The starting design is a nanobody that sits against a largely helical face of a hydrogenase maturation protease from Betaproteobacteria.

Target sequence: MHVVVIAVGNDARGDDALGPMLLTRVTEAGFTGVKTQLEFQLQVEHALDLAGADLVLFIDAAHGLRHPCELQELEPARATPAFSHALAPEAVLAVLEQLEGHAPPSFQLSVRGERFGLGEALSPLAEEAFDHAWELLATLLSAPGLLAWRRLAGMHRH

Starting nanobody, numbered sequentially rather than by an antibody scheme: QVQLQESGGGLVQAGGSLRLSCAASGFIDSIFRMGWYRQAPGKEREFVAAIYLTGGTLYADSVKGRFTISRDNAKNTVYLQMNSLKPEDTAVYYCAARSILSTTGAPYWGQGTQVTVSS

Co-folded model of the target and the binder:
Amino acid sequence: MHVVVIAVGNDARGDDALGPMLLTRVTEAGFTGVKTQLEFQLQVEHALDLAGADLVLFIDAAHGLRHPCELQELEPARATPAFSHALAPEAVLAVLEQLEGHAPPSFQLSVRGERFGLGEALSPLAEEAFDHAWELLATLLSAPGLLAWRRLAGMHRH
Amino acid sequence: QVQLQESGGGLVQAGGSLRLSCAASGFIDSIFRMGWYRQAPGKEREFVAAIYLTGGTLYADSVKGRFTISRDNAKNTVYLQMNSLKPEDTAVYYCAARSILSTTGAPYWGQGTQVTVSS
């Protein structure tokens, strides 16, 4: 089982540090078969980093979430956006699909933040979201599997 | 609303064994992790063991090899089998659960059960 975990965020910008911090915990935990990668923002070339993966997980911080974190299965985007801007994960998957004819099953873990200012500390809201998200992430990575990840993602829809 | 009820605590001599139980009730369908924490007098609450919805387990280094966490899905109950108990295992043991549908960031906690290990 090859799992690729890509965190997106800037640890100098308040709650945007959630992704980088979670990825540090993943690296420290040493899950078997998990490759980690940290990016400030996704670019088209990152599609190649996903090739050969059995499962892909994107992690980022988001404003306005109702839950401390949310897990969603992704589909490749139907239209490729302009390459001069940061890409959504769905766009990176679309690039990979164009290159290889398929994309691996992919999911996004969005973690609740509220403030993203340069030099700001992690908010109390984000600190609680971090603990919750870490435990869900550990659940996903301790015994990774497509059906288990789909079950967990499906719980958010209900 | 998830309610957690611990049981099985008590007094035991060093080297002995206890089995703790944590029964979950209420809105339990979205629980993805249950676990045990402990708090000795004057110390912060510390992690002991967890079991994931996916079946994986995690243990604190101080209890690895001595404690075993397990789950009975039909009863929505998690157990902590504690063997080779030491006086330093003396603490109030708390069950904790996390739900994917929680709106806070905090786990649900039980009320705790006292474990006392005499030398």

All structures and outcomes described here are computed predictions, untested by experiment.

The binder's R33 (CDR1) and R98 (CDR3) form salt bridges with target E135, to which framework Y37 donates a hydrogen bond. Binder F32 and I100 lie against the helices around target L136, while CDR2 covers target T139 and its neighbours. The backbone of binder residues 101 to 103 hydrogen-bonds to target H67 and R112.

The first trial combines Y52->L in CDR2 with S99->L in CDR3. Y52 rests on target A138, T139 and S142, whereas S99 only grazes target H132. With both in place, predicted binding is stronger than at the start, and this variant becomes the working design. L52 touches just T139, L99 remains marginal, and binder L53 now reaches target M155. A smaller residue at 52 may let CDR2 settle better, although this trial cannot separate the changes.

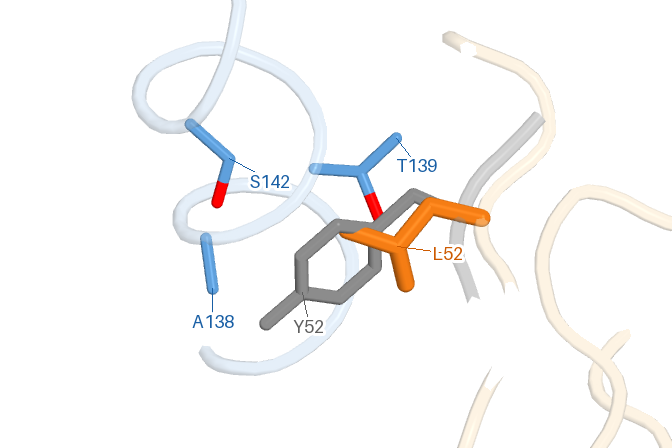
Y52->L beside target A138, T139 and S142, with the old side chain gray, the new one orange and the target's residues blue. Dashes in these pictures mark polar contacts in a single prediction; the discussion ignores those that don't recur across predictions.

The second trial applies L52->Y alone, replacing the leucine that meets target T139. Predicted binding deteriorates, and leucine stays. Tyrosine recovers target A138 and S142, and binder F32 gains T139, but R98 loses target H132 and I100 loses target L152. The ring's broader contact seems to come at the expense of CDR3's fit.

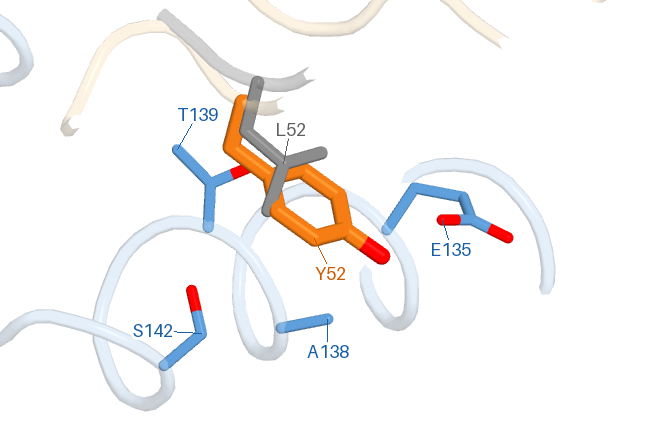
L52->Y with target E135, A138, T139 and S142.

Next, L52->I alters the same contact with target T139, while A106->K replaces a CDR3 residue with no steady partner. The prediction is a loss relative to the working design. I52 still touches T139, and K106 forms a salt bridge with target E128, so the contacts do not explain the result. Isoleucine's branching near the backbone might fit poorly, but neither change is isolated.

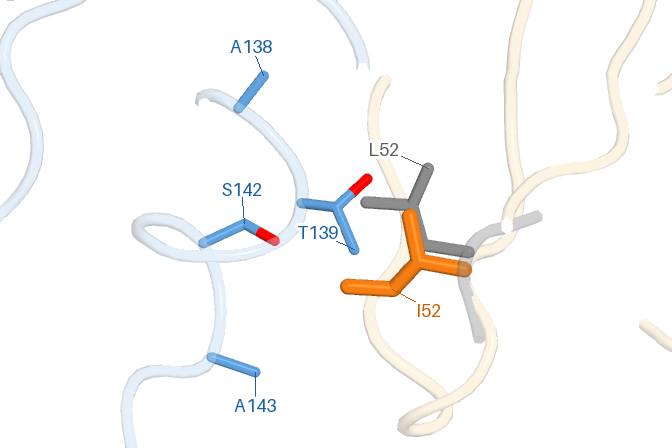
L52->I with target A138, T139, S142 and A143.

The fourth trial makes S30->R and F32->M in CDR1. S30 brushes target M155, and F32 lies against target H132, E135 and L136. The computed result is a large decrease in binding. The variant cannot be placed reliably on the target. Flexible methionine may be a poor substitute for a flat ring, though the arginine could also be responsible.

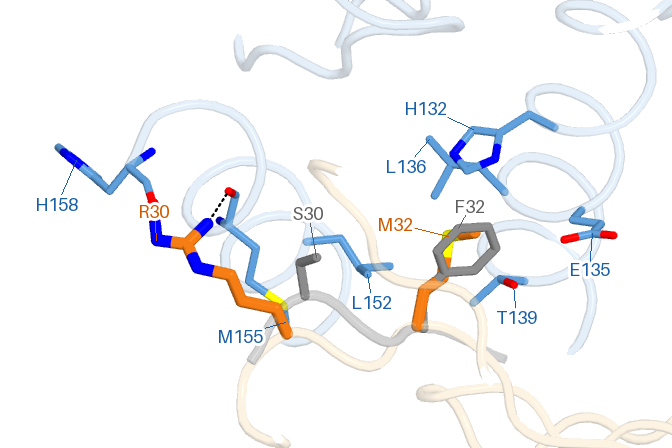
F32->M and S30->R with target H132, E135, L136 and M155.

In the fifth trial, R98->Y replaces the arginine that leans on target H132 and pairs with target E135. The variant is predicted to perform worse than the working design. Y98 still touches E135, but without a salt bridge. Binder T54 gains target A148, and the backbones of binder L99 and G105 hydrogen-bond to H132, apparently too little to repay the lost charge pairing.

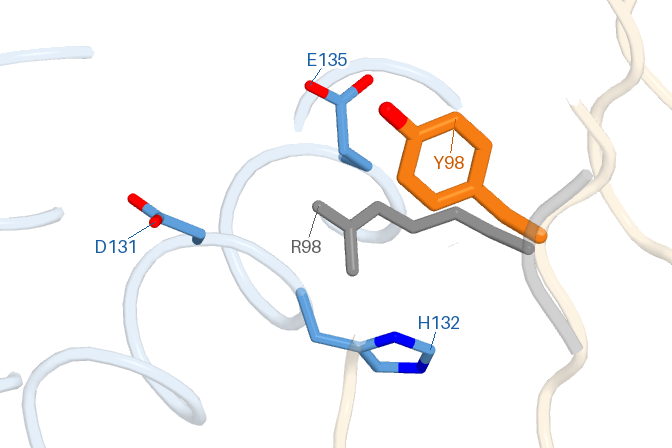
R98->Y with target D131, H132 and E135.

The sixth trial pairs F32->V with I100->L. F32 covers target H132, E135 and L136, while I100, in CDR3, nestles against target L152, M155 and H156. The variant is expected to bind far more weakly than the working design. No dependable arrangement of the complex emerges. Valine has less reach than phenylalanine and leucine branches differently from isoleucine, so either could spoil the hydrophobic fit.

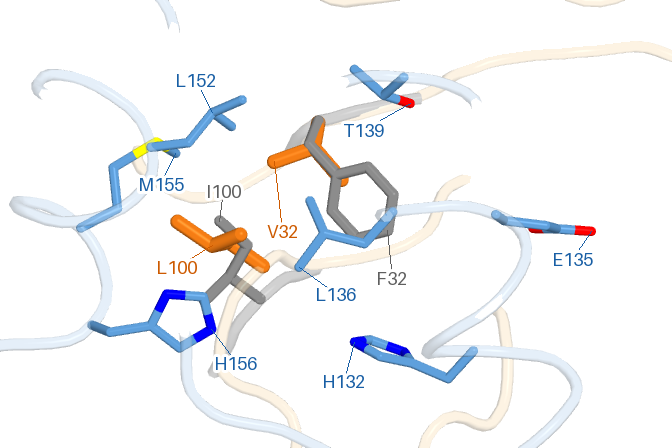
I100->L and F32->V, laid onto the earlier design's pose, with target H132, L136, L152 and M155.

I100->L is then combined with R98->K, altering both the contact around target M155 and the arginine that meets target H132 and E135. With these in place, modelled binding is far weaker than for the working design. The binder's position is too uncertain to assign contacts. Both changes preserve chemical class, which suggests that exact shape matters in at least one of these places.

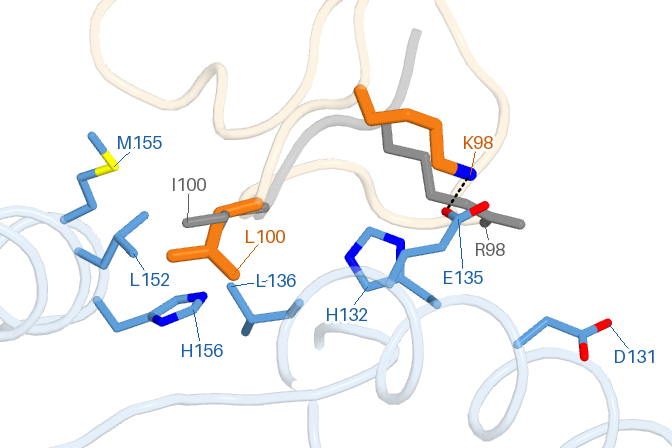
I100->L and R98->K with target H132, E135, L152, M155 and H156.

The eighth trial makes T54->R in CDR2 and L99->H in CDR3. T54 touches target T139 and hydrogen-bonds to its backbone, while L99 skims target H132. Predicted binding deteriorates sharply. There is no trustworthy pose to inspect. An arginine at 54 would lose the hydroxyl's bond and might be repelled by target R151, but the histidine cannot be excluded as a cause.

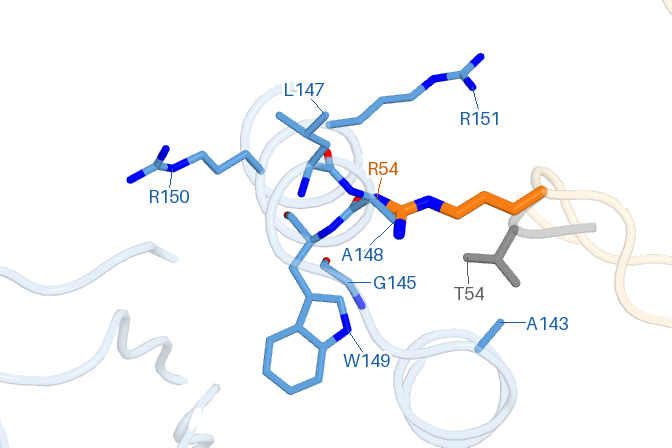
T54->R, laid onto the earlier design's pose, with target A148, W149, R150 and R151.

The ninth trial joins L53->F in CDR2 to A106->R. L53 lies against target R151, L152 and M155, and A106 has no lasting contact. The prediction is a gain, and both changes enter the working design. F53 keeps the leucine's partners, while R106 rests against target E128 and forms a salt bridge with it. The larger nonpolar surface, the added charge pair or both could account for the improvement.

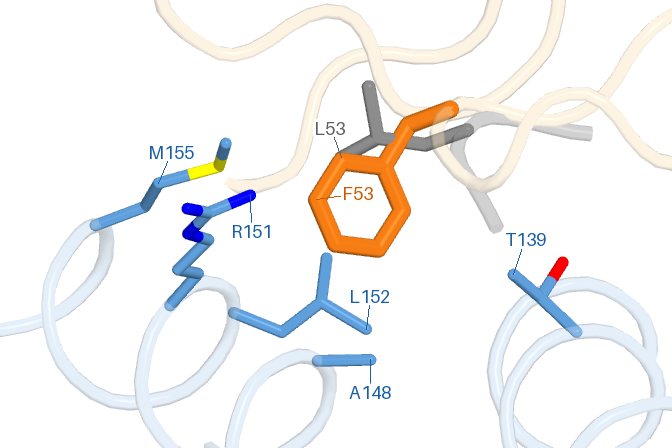
L53->F with target T139, A148, R151, L152 and M155.

In the tenth trial, R33->G removes the CDR1 side chain that lies along target E135 and pairs with its charge. Computed binding shows a large decrease. The complex no longer has a well-defined pose. The salt bridge is probably an anchor, though glycine may also loosen the loop.

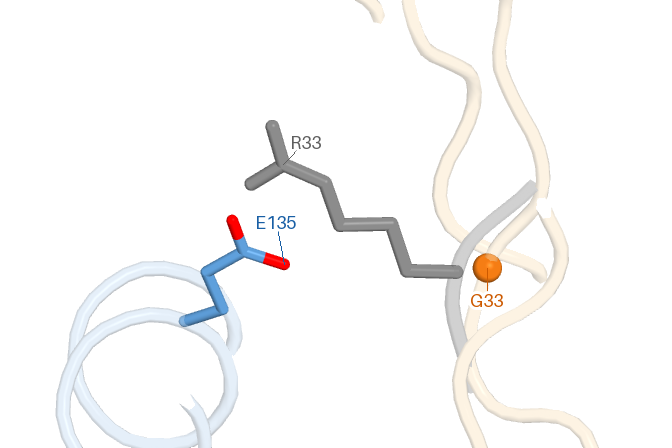
R33->G, laid onto the earlier design's pose, with target E135.

The eleventh trial, L99->S, restores the starting residue where leucine scarcely meets target H132. The variant is predicted to perform better than the working design and replaces it. Serine makes equally little contact, but neighbouring R98 gains a hydrogen bond to H132, while F53 loses target M155. The benefit is probably indirect, with a small polar residue letting CDR3 present R98 more favourably.

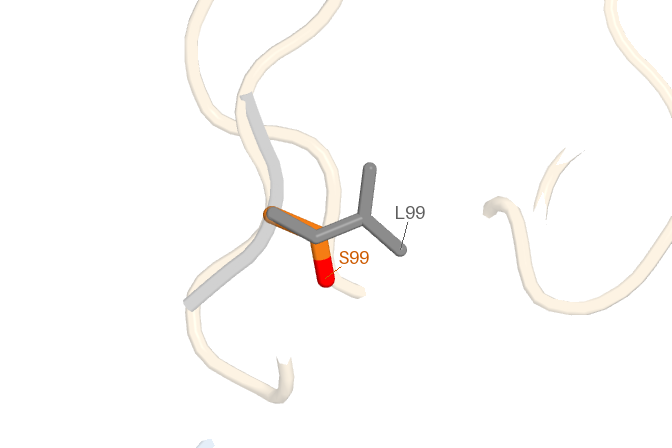
L99->S, with no target residue near enough to be drawn.

The twelfth trial combines F32->T with G105->Y in CDR3. F32 sits on target H132, E135 and L136, and G105 lightly touches target P68, R112, E128 and H132. The variant is expected to bind far more weakly than the working design. Its placement is unresolved. Threonine gives up the aromatic surface, and tyrosine may crowd a spot suited to glycine; either might be enough.

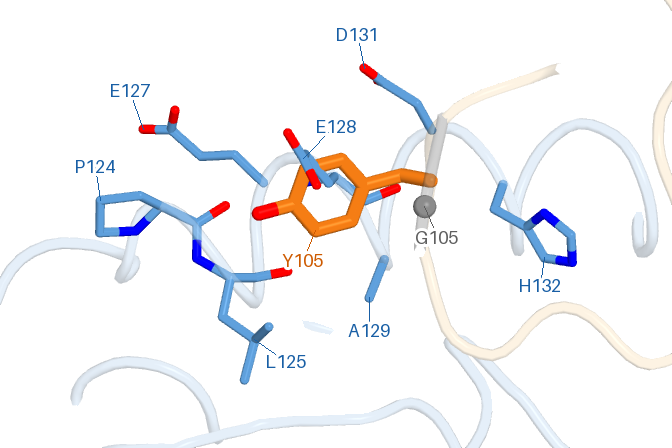
G105->Y, laid onto the earlier design's pose, with target E128, D131 and H132.

Next, R98->A shortens the arginine that now both hydrogen-bonds to target H132 and pairs with target E135. With alanine in place, predicted binding is weaker than for the working design. A98 hardly reaches E135, and R106 lies less closely against target E128, although F32 gains target L152. As with tyrosine, losing the arginine's polar interactions is the likely cost.

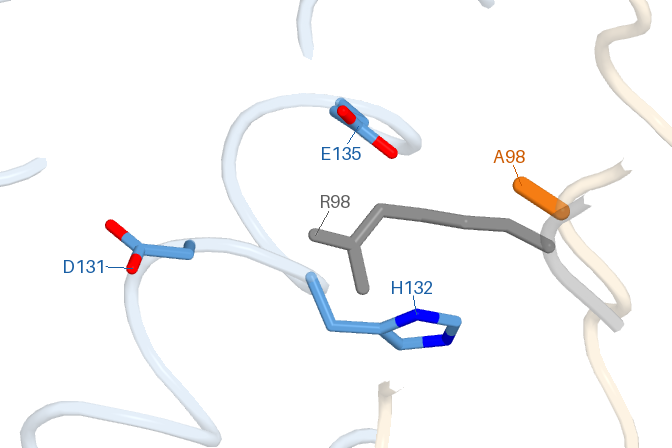
R98->A with target D131, H132 and E135.

The fourteenth trial makes R98->M and S102->F, both in CDR3. R98 engages target H132 and E135, and the backbone of S102 hydrogen-bonds to target H67. Modelled binding deteriorates greatly. No pose is certain enough to show new contacts. Methionine cannot form the salt bridge, and a bulky ring at 102 may further disturb the loop beside H67.

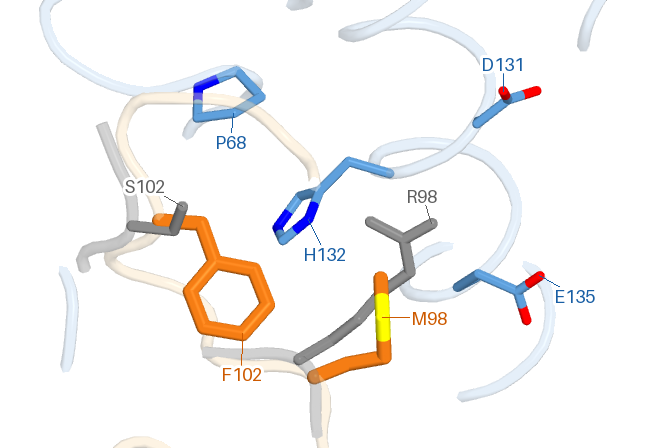
R98->M and S102->F with target P68, D131, H132 and E135.

In the fifteenth trial, F53->W enlarges the ring lying against target T139, A148, R151 and L152. The prediction is essentially no change, and phenylalanine is retained. W53 touches only R151 and L152, suggesting that the site tolerates a larger ring without making use of it.

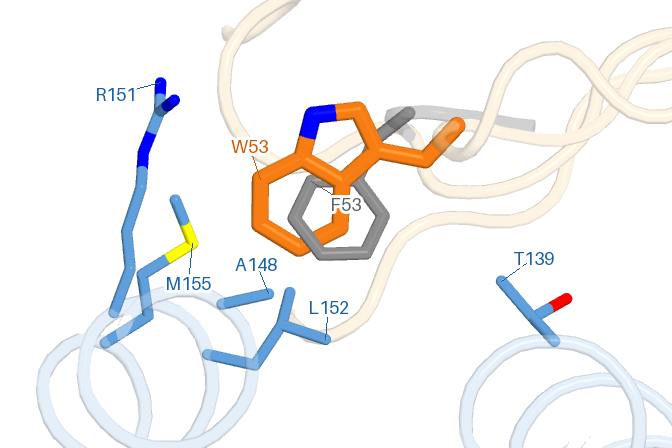
F53->W with target T139, A148, R151 and L152.

The sixteenth trial pairs F53->L, on that same patch, with R98->K, opposite target H132 and E135. The computed result is a large decrease in binding. L53 retains only target L152, and K98 keeps the salt bridge but loses H132. Binder T54 gains hydrogen bonds to target S142 and the T139 backbone, while R106 sits less snugly on target E128. Reduced contact at both changed positions plausibly outweighs the new bonds, though their shares are unknown.

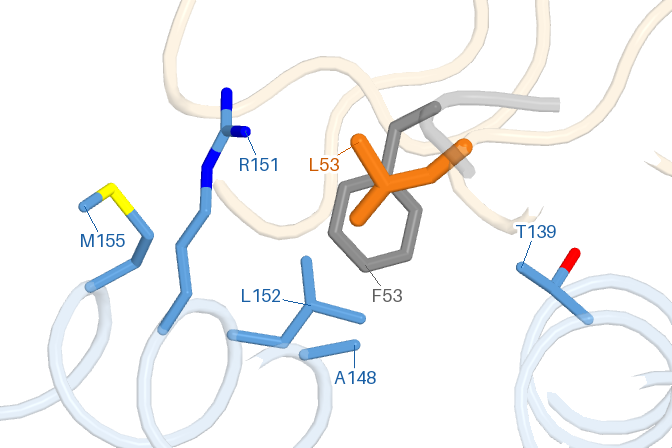
F53->L with target T139, A148, R151 and L152.

The best design overall is that of the eleventh trial, which carries Y52->L, L53->F and A106->R and is predicted to bind far better than the start.

Its sequence: QVQLQESGGGLVQAGGSLRLSCAASGFIDSIFRMGWYRQAPGKEREFVAAILFTGGTLYADSVKGRFTISRDNAKNTVYLQMNSLKPEDTAVYYCAARSILSTTGRPYWGQGTQVTVSS

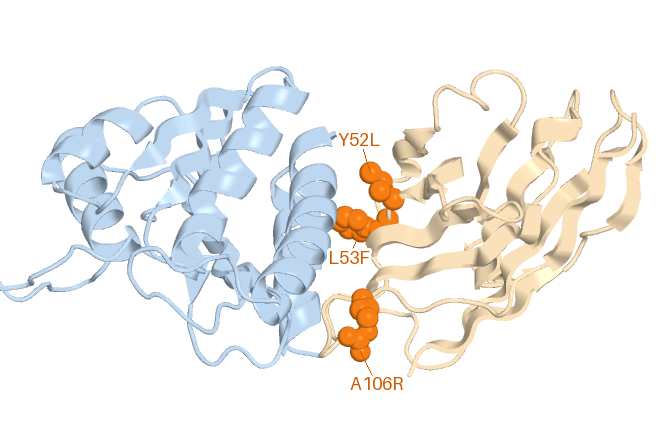
The whole final complex, with the target pale blue, the binder pale orange and the side chains that differ from the start as orange spheres.

The predictions favor a binder that meets target E135 with arginines at 33 and 98, the latter also reaching target H132. Beside them, binder F32 and I100 cover the patch around target L136, and the backbone of binder residues 101 to 103 holds target H67 and R112. Leucine is preferred to tyrosine at binder position 52, and serine to leucine at 99. Phenylalanine at 53 and an arginine at 106 facing target E128 are favored as a pair, with tryptophan about as good at 53.

The predictions argue against removing R33 or replacing R98. They also caution against smaller residues at 32, leucine at 100 and bulky residues at 54, 102 or 105, although each of these appears only alongside another change. On this surface, neither keeping a side chain's chemical class nor adding contacts guarantees that predicted binding is preserved.